The target was a type II toxin-antitoxin system PemK/MazF family toxin from bacteria.

Target sequence: MRKGTILFHPSFEFTNGEIGRKYLIILNSPVIKNLEPYLFCKTTSQSQNKPQTPGCHAEKNLYCIDAKFDFFLKKTWVQFFEIYEANYEELIKQHFELGIEVKGELRTETISAIINCIKKSDDVSAYHLSLLK

Starting minibinder sequence: QSFEGYSLKELLEALEENEDNFEDVLEAVQKKAERSPFISPDELRQFAEVQGPEGLKKLIRLFIENGEFDDN

Co-folded model of the target and the binder:
Amino acid sequence: MRKGTILFHPSFEFTNGEIGRKYLIILNSPVIKNLEPYLFCKTTSQSQNKPQTPGCHAEKNLYCIDAKFDFFLKKTWVQFFEIYEANYEELIKQHFELGIEVKGELRTETISAIINCIKKSDDVSAYHLSLLK
Amino acid sequence: QSFEGYSLKELLEALEENEDNFEDVLEAVQKKAERSPFISPDELRQFAEVQGPEGLKKLIRLFIENGEFDDN
């Protein structure tokens, strides 16, 4: 898998313990032999209290993908206030045990813009920034 | 030796019997994964090269348990 891959997680566990369906965005193309993890973030189409202008909203840790601009049929926010990690083995296990599937891939322009937006955030760790090449 | 066409169970047995089969078993597993959108053959090879025969056996067992690559 490479950066911009869109995953569907049918049984994603939220921090409040609830389980739900979620589209995820892979943020990097890890060098597996260097033990680099995959980085990914959640998306939402819930527009309540979200910036409506397409593009980067780094002050809110959001990137707005306009409706039908990429894979998503609705306006969708990439949420990067929480960046998740999984190594290769963990992600493969989640695929088989939890049913995570590849559903598509963002355009190169879109994933590049998302990464540039993340780099503008004050809330992303130096470690995660180092993996966003 | 070519393990092309071997089942995952046969590949696991070949690797368990003799770890010198590592490269040939790995190539056969990569061939099975070559059309997977989720399991990239290149990333699989990188993982197996770092983790060695034990890592490759672990992946093969995981694939067997989930019926992966052995279905028509």
């Amino acid at each position: 898998m490479r950066k911009g891959t869109i995953l569907f997680h049918p049984s994603f566990e939220f921090t409040n313990g609830e389980i739900g369906r979620k589209y995820l965005i892979i943020l990097n193309s890890p060098v597996i032999k260097n033990l680099e993890p995959y980085l990914f973030c959640k998306t939402t189409s819930q527009s309540q209290n979200k910036p409506q202008t397409p593009g980067c909203h780094a002050e809110k840790n959001l990137y707005c993908i306009d409706a039908k601009f990429d894979f998503f049929l609705k306006k969708t926010w990439v949420q990067f206030f929480e960046i998740y990690e999984a190594n290769y083995e963990e992600l493969i296990k989640q695929h088989f045990e939890l049913g995570i599937e590849v559903k598509g891939e963002l355009r190169t322009e879109t994933i590049s813009a998302i990464i540039n937006c993340i780099k503008k955030s004050d809330d992303v760790s130096a470690y995660h920034l180092s993996l966003l090449k | 030796q070519s393990f092309e066409g071997y089942s995952l169970k046969e590949l696991l047995e070949a690797l368990e019997e003799n770890e010198d089969n590592f490269e040939d078993v790995l190539e056969a597993v990569q061939k099975k994964a070559e059309r997977s959108p989720f399991i990239s053959p290149d990333e699989l090879r990188q993982f197996a090269e770092v983790q060695g025969p034990e890592g490759l056996k672990k992946l093969i067992r995981l694939f067997i348990e989930n019926g992966e690559f052995d279905d028509n």

Every structure and effect described here came from prediction, not measurement.

## Variant 1: Q46->I, K58->L

The predicted effect of the binder swaps Q46->I and K58->L on binding was strongly unfavorable. Q46, in helix 3, had hydrogen-bonded to the backbone of target I32 and K33, while K58, in helix 4, had formed a salt bridge with target E89. Hydrocarbon side chains could supply neither interaction, which may explain why the binder could no longer be placed reliably.

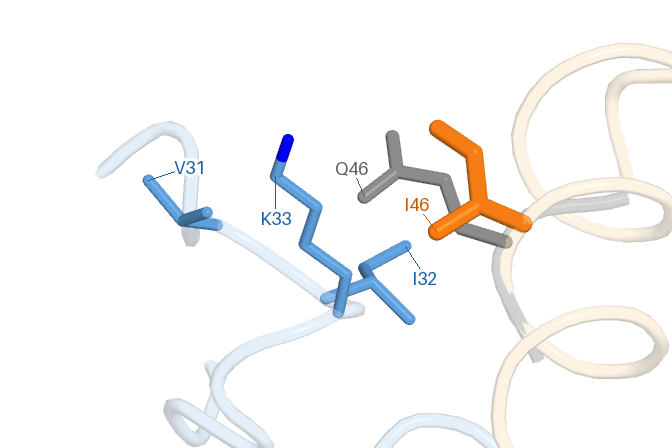
Q46->I is shown beside target V31, I32 and K33, with the old side chain gray, the new one orange and target residues blue. In every panel, a dashed line is a polar contact in that particular model; the text goes by what most predictions agree on, which may be fewer bonds.

## Variant 2: F47->K, N66->Q

Together, F47->K and N66->Q were modelled as a sharply affinity-reducing change. F47, in helix 3, had rested against target Y88 and E89, and N66, in helix 4, against target F96. The new arrangement was uncertain. Losing the aromatic ring at 47 was a plausible cost, although neither swap was tested alone.

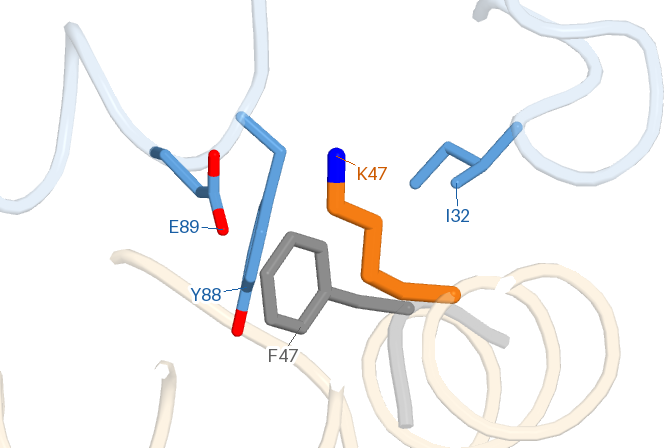
F47->K is shown with target I32, Y88 and E89.

## Variant 3: V50->A, L62->R

Predicted engagement of the target waned with V50->A and L62->R. The smaller A50, in helix 3, still touched target K33. R62, in helix 4, kept leucine's contacts with target K93 and F96 and added a salt bridge to E97. Elsewhere, binder I39 gained target I92 and binder P37 lost target V102. The new charge pair may not have repaid the loss of hydrophobic surface.

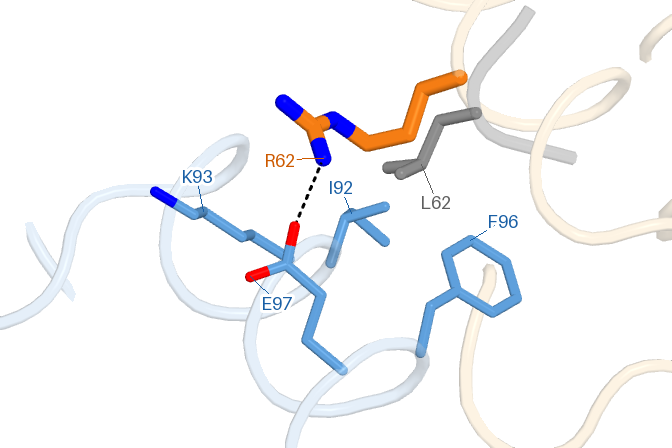
L62->R is shown with target I92, K93, F96 and E97.

## Variant 4: E43->Y, Q46->M

Once E43->Y and Q46->M were made, the binder was expected to bind worse. E43, in helix 3, had hydrogen-bonded to target Y38 and the M1 backbone while lying against I32 and Y88. No dependable complex emerged, possibly because tyrosine could not reproduce those bonds and methionine lacked the amide of Q46.

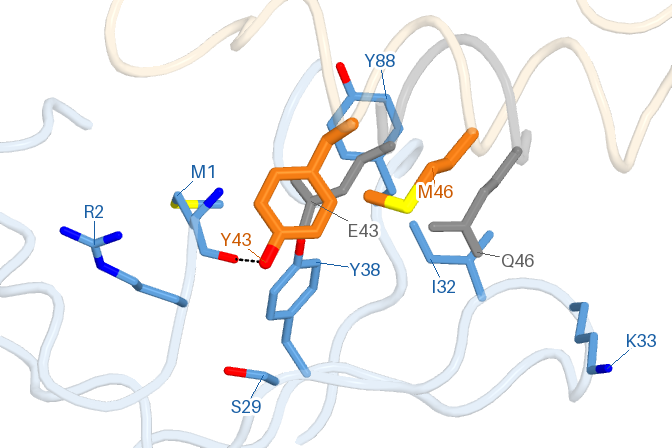
E43->Y and Q46->M are shown with target residues including M1, I32, K33, Y38 and Y88.

## Variant 5: L44->M, Q51->K

With L44->M and Q51->K in place, the binder was predicted to bind better. Before and after, these helix 3 positions only grazed the target, 44 at Y88 and 51 at L35. The gains lay elsewhere: binder V50 reached target L35, and binder loop residue F69 met target F96. A subtle resettling may have helped, but neither swap could be credited separately. This variant replaced the starting design as the baseline.

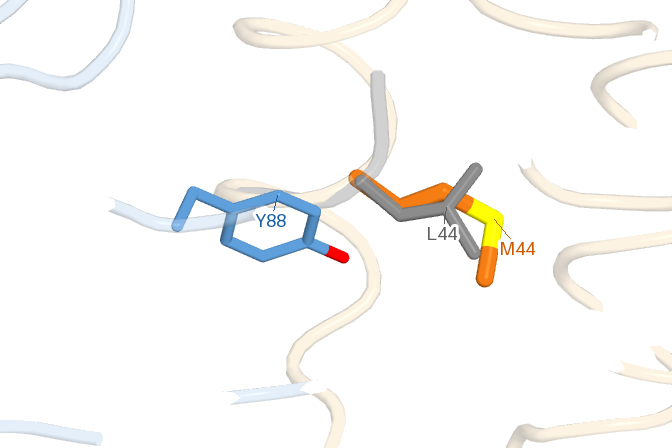
L44->M is shown with target Y88.

## Variant 6: P37->A, E43->R, Q46->N

Computed binding worsened greatly with P37->A, E43->R and Q46->N. Loop residue P37 had only brushed target M1 and V102, so the other swaps seemed likelier reasons why the binder's position became uncertain. Arginine reversed the charge beside the target's amino terminus, and asparagine may have been too short to reach the backbone of target I32 and K33.

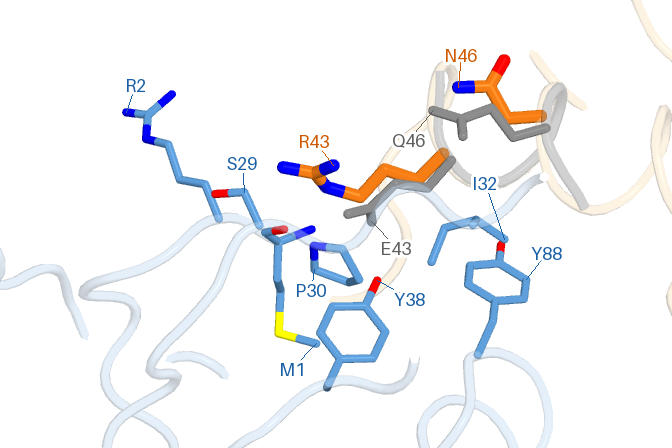
E43->R and Q46->N are overlaid on the earlier design's pose, near target M1, I32, Y38 and Y88.

## Variant 7: E43->V, Q46->D, F69->M

The effect computed for E43->V, Q46->D and F69->M was unfavorable. V43 still touched target I32 and Y88, and D46 touched I32 and K33, but both positions lost their hydrogen bonds. Target F96 lost contact with binder positions 62, 68 and 69. New hydrogen bonds, from the binder's I39 backbone to target Y88 and from binder S40 to the target's M1 backbone, apparently did not compensate, nor did binder F38 reaching target E101.

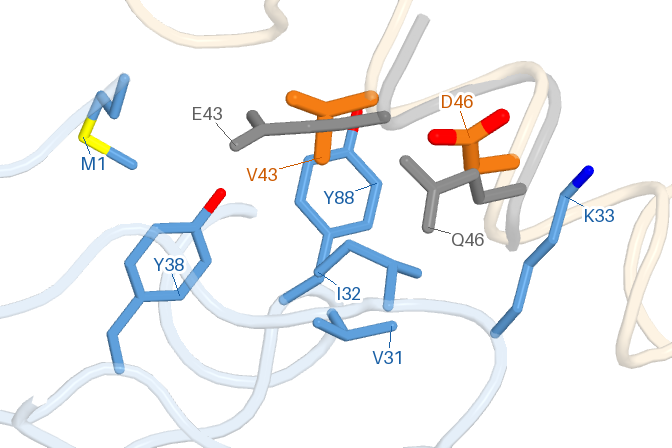
E43->V and Q46->D are shown with target M1, V31, I32, K33, Y38 and Y88.

## Variant 8: P37->F, V50->H

In the modelled complex, P37->F with V50->H was a strongly affinity-reducing change. F37 stayed as peripheral as proline. H50 kept valine's contacts with target K33 and L35 and added a hydrogen bond to the K33 backbone, while binder F69 lost target F96. These modest shifts did not readily explain so large a drop, though histidine may have been too bulky.

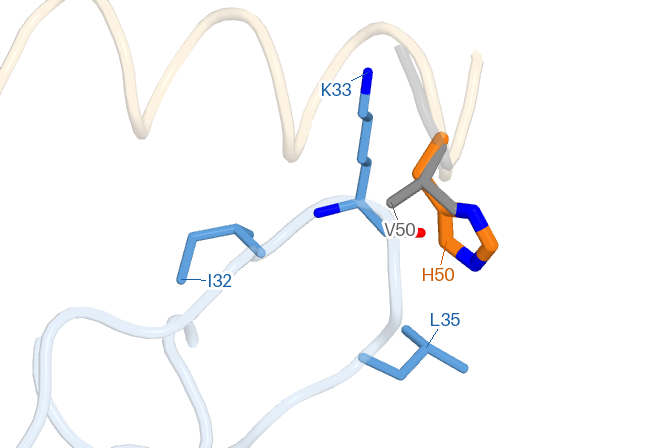
V50->H is shown with target I32, K33 and L35.

## Variant 9: E43->W, M44->R, N66->R

Modelled engagement fell steeply with E43->W, M44->R and N66->R, and no trustworthy placement was found. Tryptophan removed the carboxylate that had bonded to target M1 and Y38. The arginines put charge at positions that had bordered the target's aromatic Y88 and F96. Any of the three could have contributed.

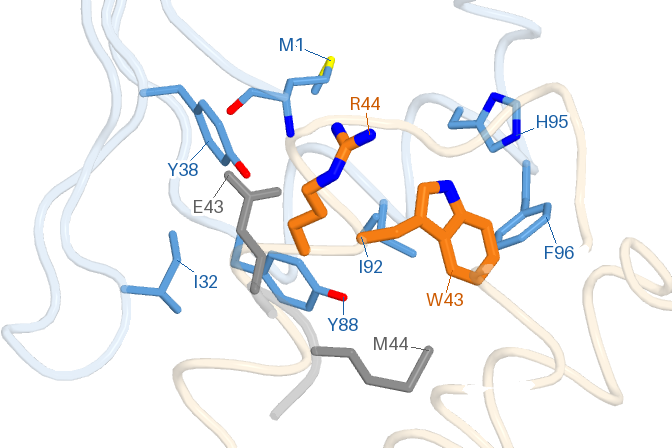
E43->W and M44->R are overlaid on the earlier design's pose, near target M1, Y38, Y88 and F96.

## Variant 10: Q46->E

When Q46->E was made alone, the binder was expected to bind worse. E46 retained both the packing and the backbone hydrogen bonding at target I32 and K33, so no lost contact explained the result. A neutral amide may have suited this loop better, since glutamate costs more to remove from water and normally cannot donate a hydrogen bond.

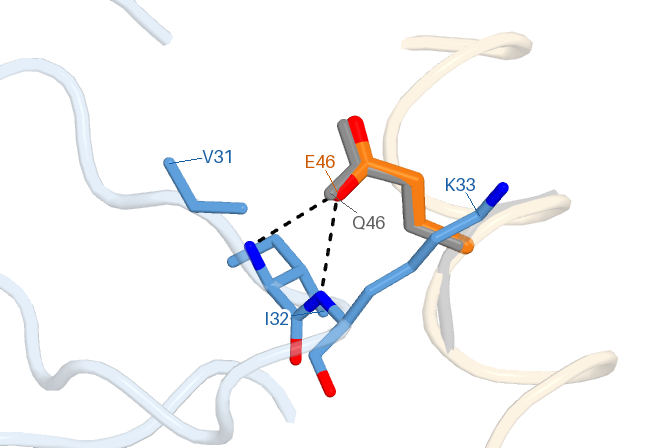
Q46->E is shown with target V31, I32 and K33.

## Variant 11: F47->R, E68->Y

Carrying F47->R and E68->Y, the binder was predicted to bind much worse. F47 had leaned on target Y88 and E89, and loop residue E68 on target F96; the new contacts could not be assigned with confidence. As in variant 2, a positive charge had replaced the ring at 47, suggesting that covering target Y88 mattered more than offering E89 a partner. Both tests, however, included a second swap.

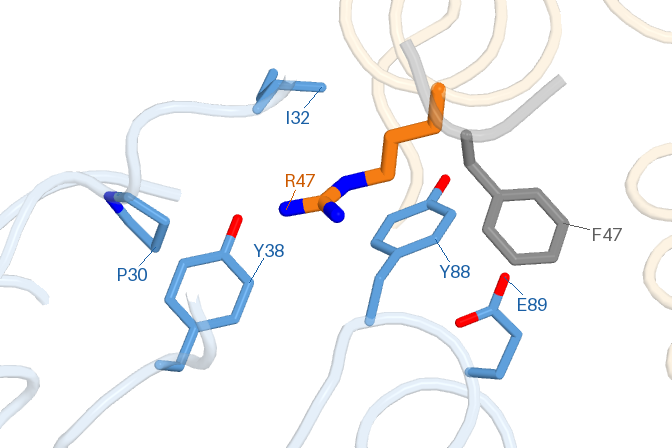
F47->R is shown with target P30, I32, Y38, Y88 and E89.

## Variant 12: V50->W

Predicted binding deteriorated severely with V50->W. Valine had fitted against target K33 and L35, whereas tryptophan left the complex poorly defined. This single swap suggested that there was little room between helix 3 and the target loop, consistent with the histidine in variant 8.

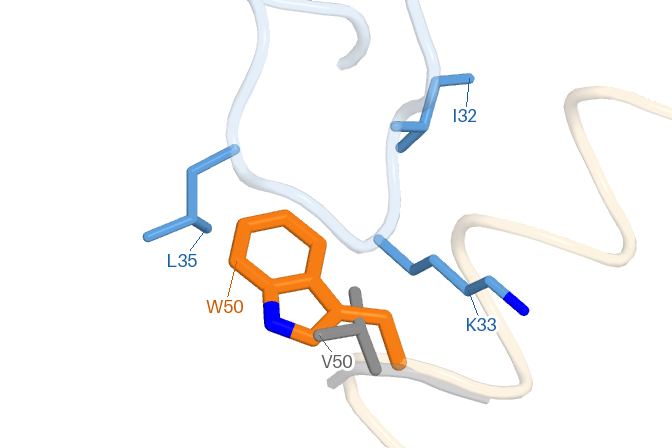
V50->W is shown with target I32, K33 and L35.

## Variant 13: K58->R

The predicted effect of K58->R on binding was favorable. Arginine kept the salt bridge from helix 4 to target E89, and no contacts were added. Its longer reach and broad guanidinium group may have paired better with the carboxylate. The swap joined M44 and K51 in the baseline.

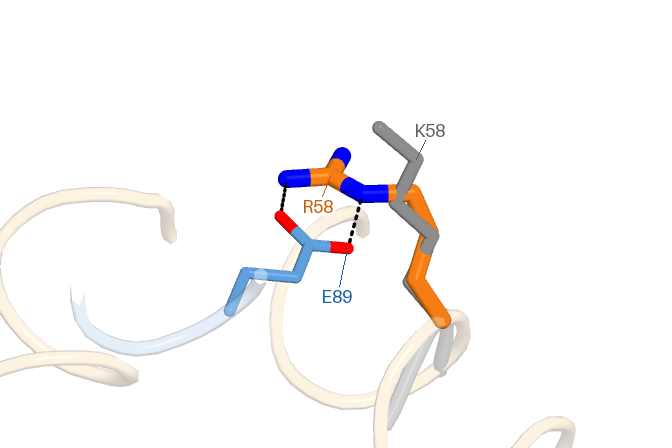
K58->R is shown with target E89.

## Variant 14: E4->I, S36->N, P37->E

The loop swaps E4->I, S36->N and P37->E were computed to be an affinity-enhancing change. Serine had made no lasting target contact, but N36 hydrogen-bonded to target H95. Position 4 stayed off the interface, and E37 only skimmed target V102. Binder F38 exchanged target V102 for E101, and binder L62 lost target F96. The new hydrogen bond offered a plausible explanation, though it was not isolated. All three swaps entered the baseline.

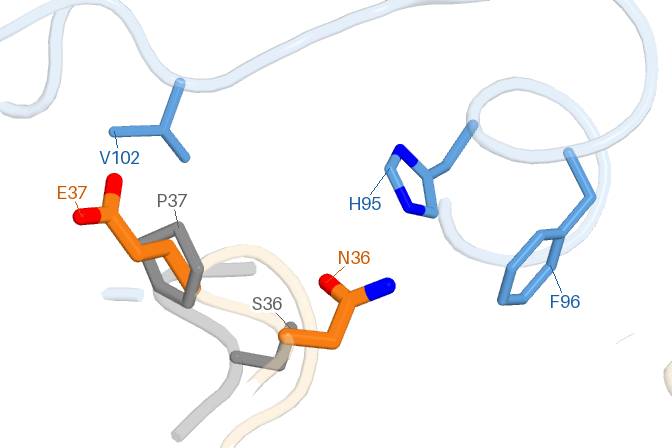
P37->E and S36->N are shown with target H95, F96 and V102.

## Variant 15: I39->V, L59->A, L62->Y

Expected engagement weakened drastically with I39->V, L59->A and L62->Y. Loop residue I39 had contacted target F96. In helix 4, L59 had lightly touched target Y88 and I92, and L62 had lain against I92 and K93. Shrinking two side chains while enlarging another may have spoiled the fit to the target helix, or the binder's own core, but the complex was too uncertain to tell.

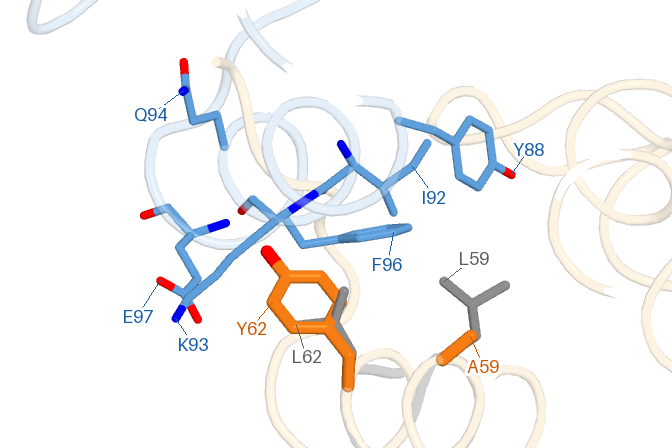
L62->Y and L59->A are overlaid on the earlier design's pose, near target Y88, I92, K93 and F96.

## Variant 16: K51->F

Modelled binding worsened greatly with K51->F. Phenylalanine settled against target L35, which lysine had only grazed, and binder F38 gained target L7, so the contacts did not explain the loss. Position 51 may have preferred a polar, water-facing side chain, as both glutamine and lysine had provided. The baseline kept K51.

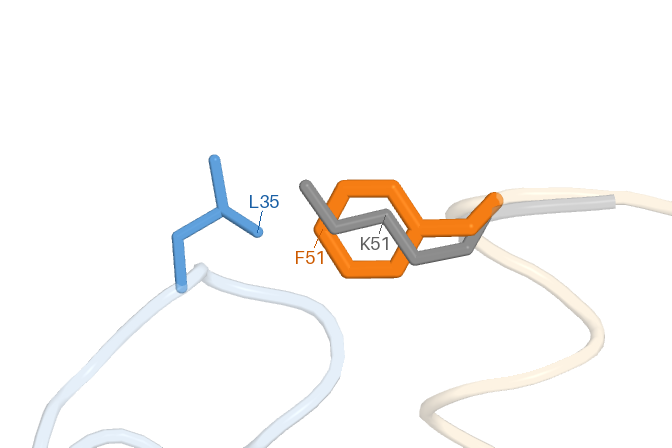
K51->F is shown with target L35.

## The final design

Variant 14 was the best overall, with predicted binding far better than the start. It carried E4->I, S36->N, P37->E, L44->M, Q51->K and K58->R.

Final sequence: QSFIGYSLKELLEALEENEDNFEDVLEAVQKKAERNEFISPDEMRQFAEVKGPEGLKRLIRLFIENGEFDDN

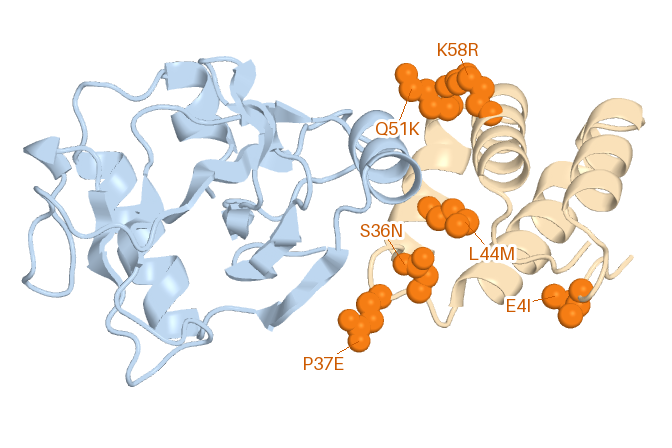
The whole final complex is shown with the target pale blue, the binder pale orange and side chains that differ from the start as orange spheres.

## What the target wanted

The predictions favored keeping a hydrophobic face against the target helix spanning Y88 to F96. Binder F47 covered target Y88 and E89, and L62 lay on target I92 and K93. Binder F38, never swapped, nestled among target M1, L91, I92, H95, I100 and E101, while binder I39, F63, N66, E68 and F69 surrounded target F96.

Around that face, the favored binder had glutamate at 43 for target M1 and Y38, glutamine at 46 for the target's I32 and K33 backbone, and compact valine at 50. Arginine was preferred to lysine at 58, opposite target E89, and asparagine at 36 possibly helped through target H95.

Single swaps argued against a negative charge at 46, great bulk at 50 and an aromatic ring at 51. Combined swaps cautioned, less directly, against replacing E43 or L62 or putting a positive charge at 47. Added contacts alone did not guarantee better predicted binding.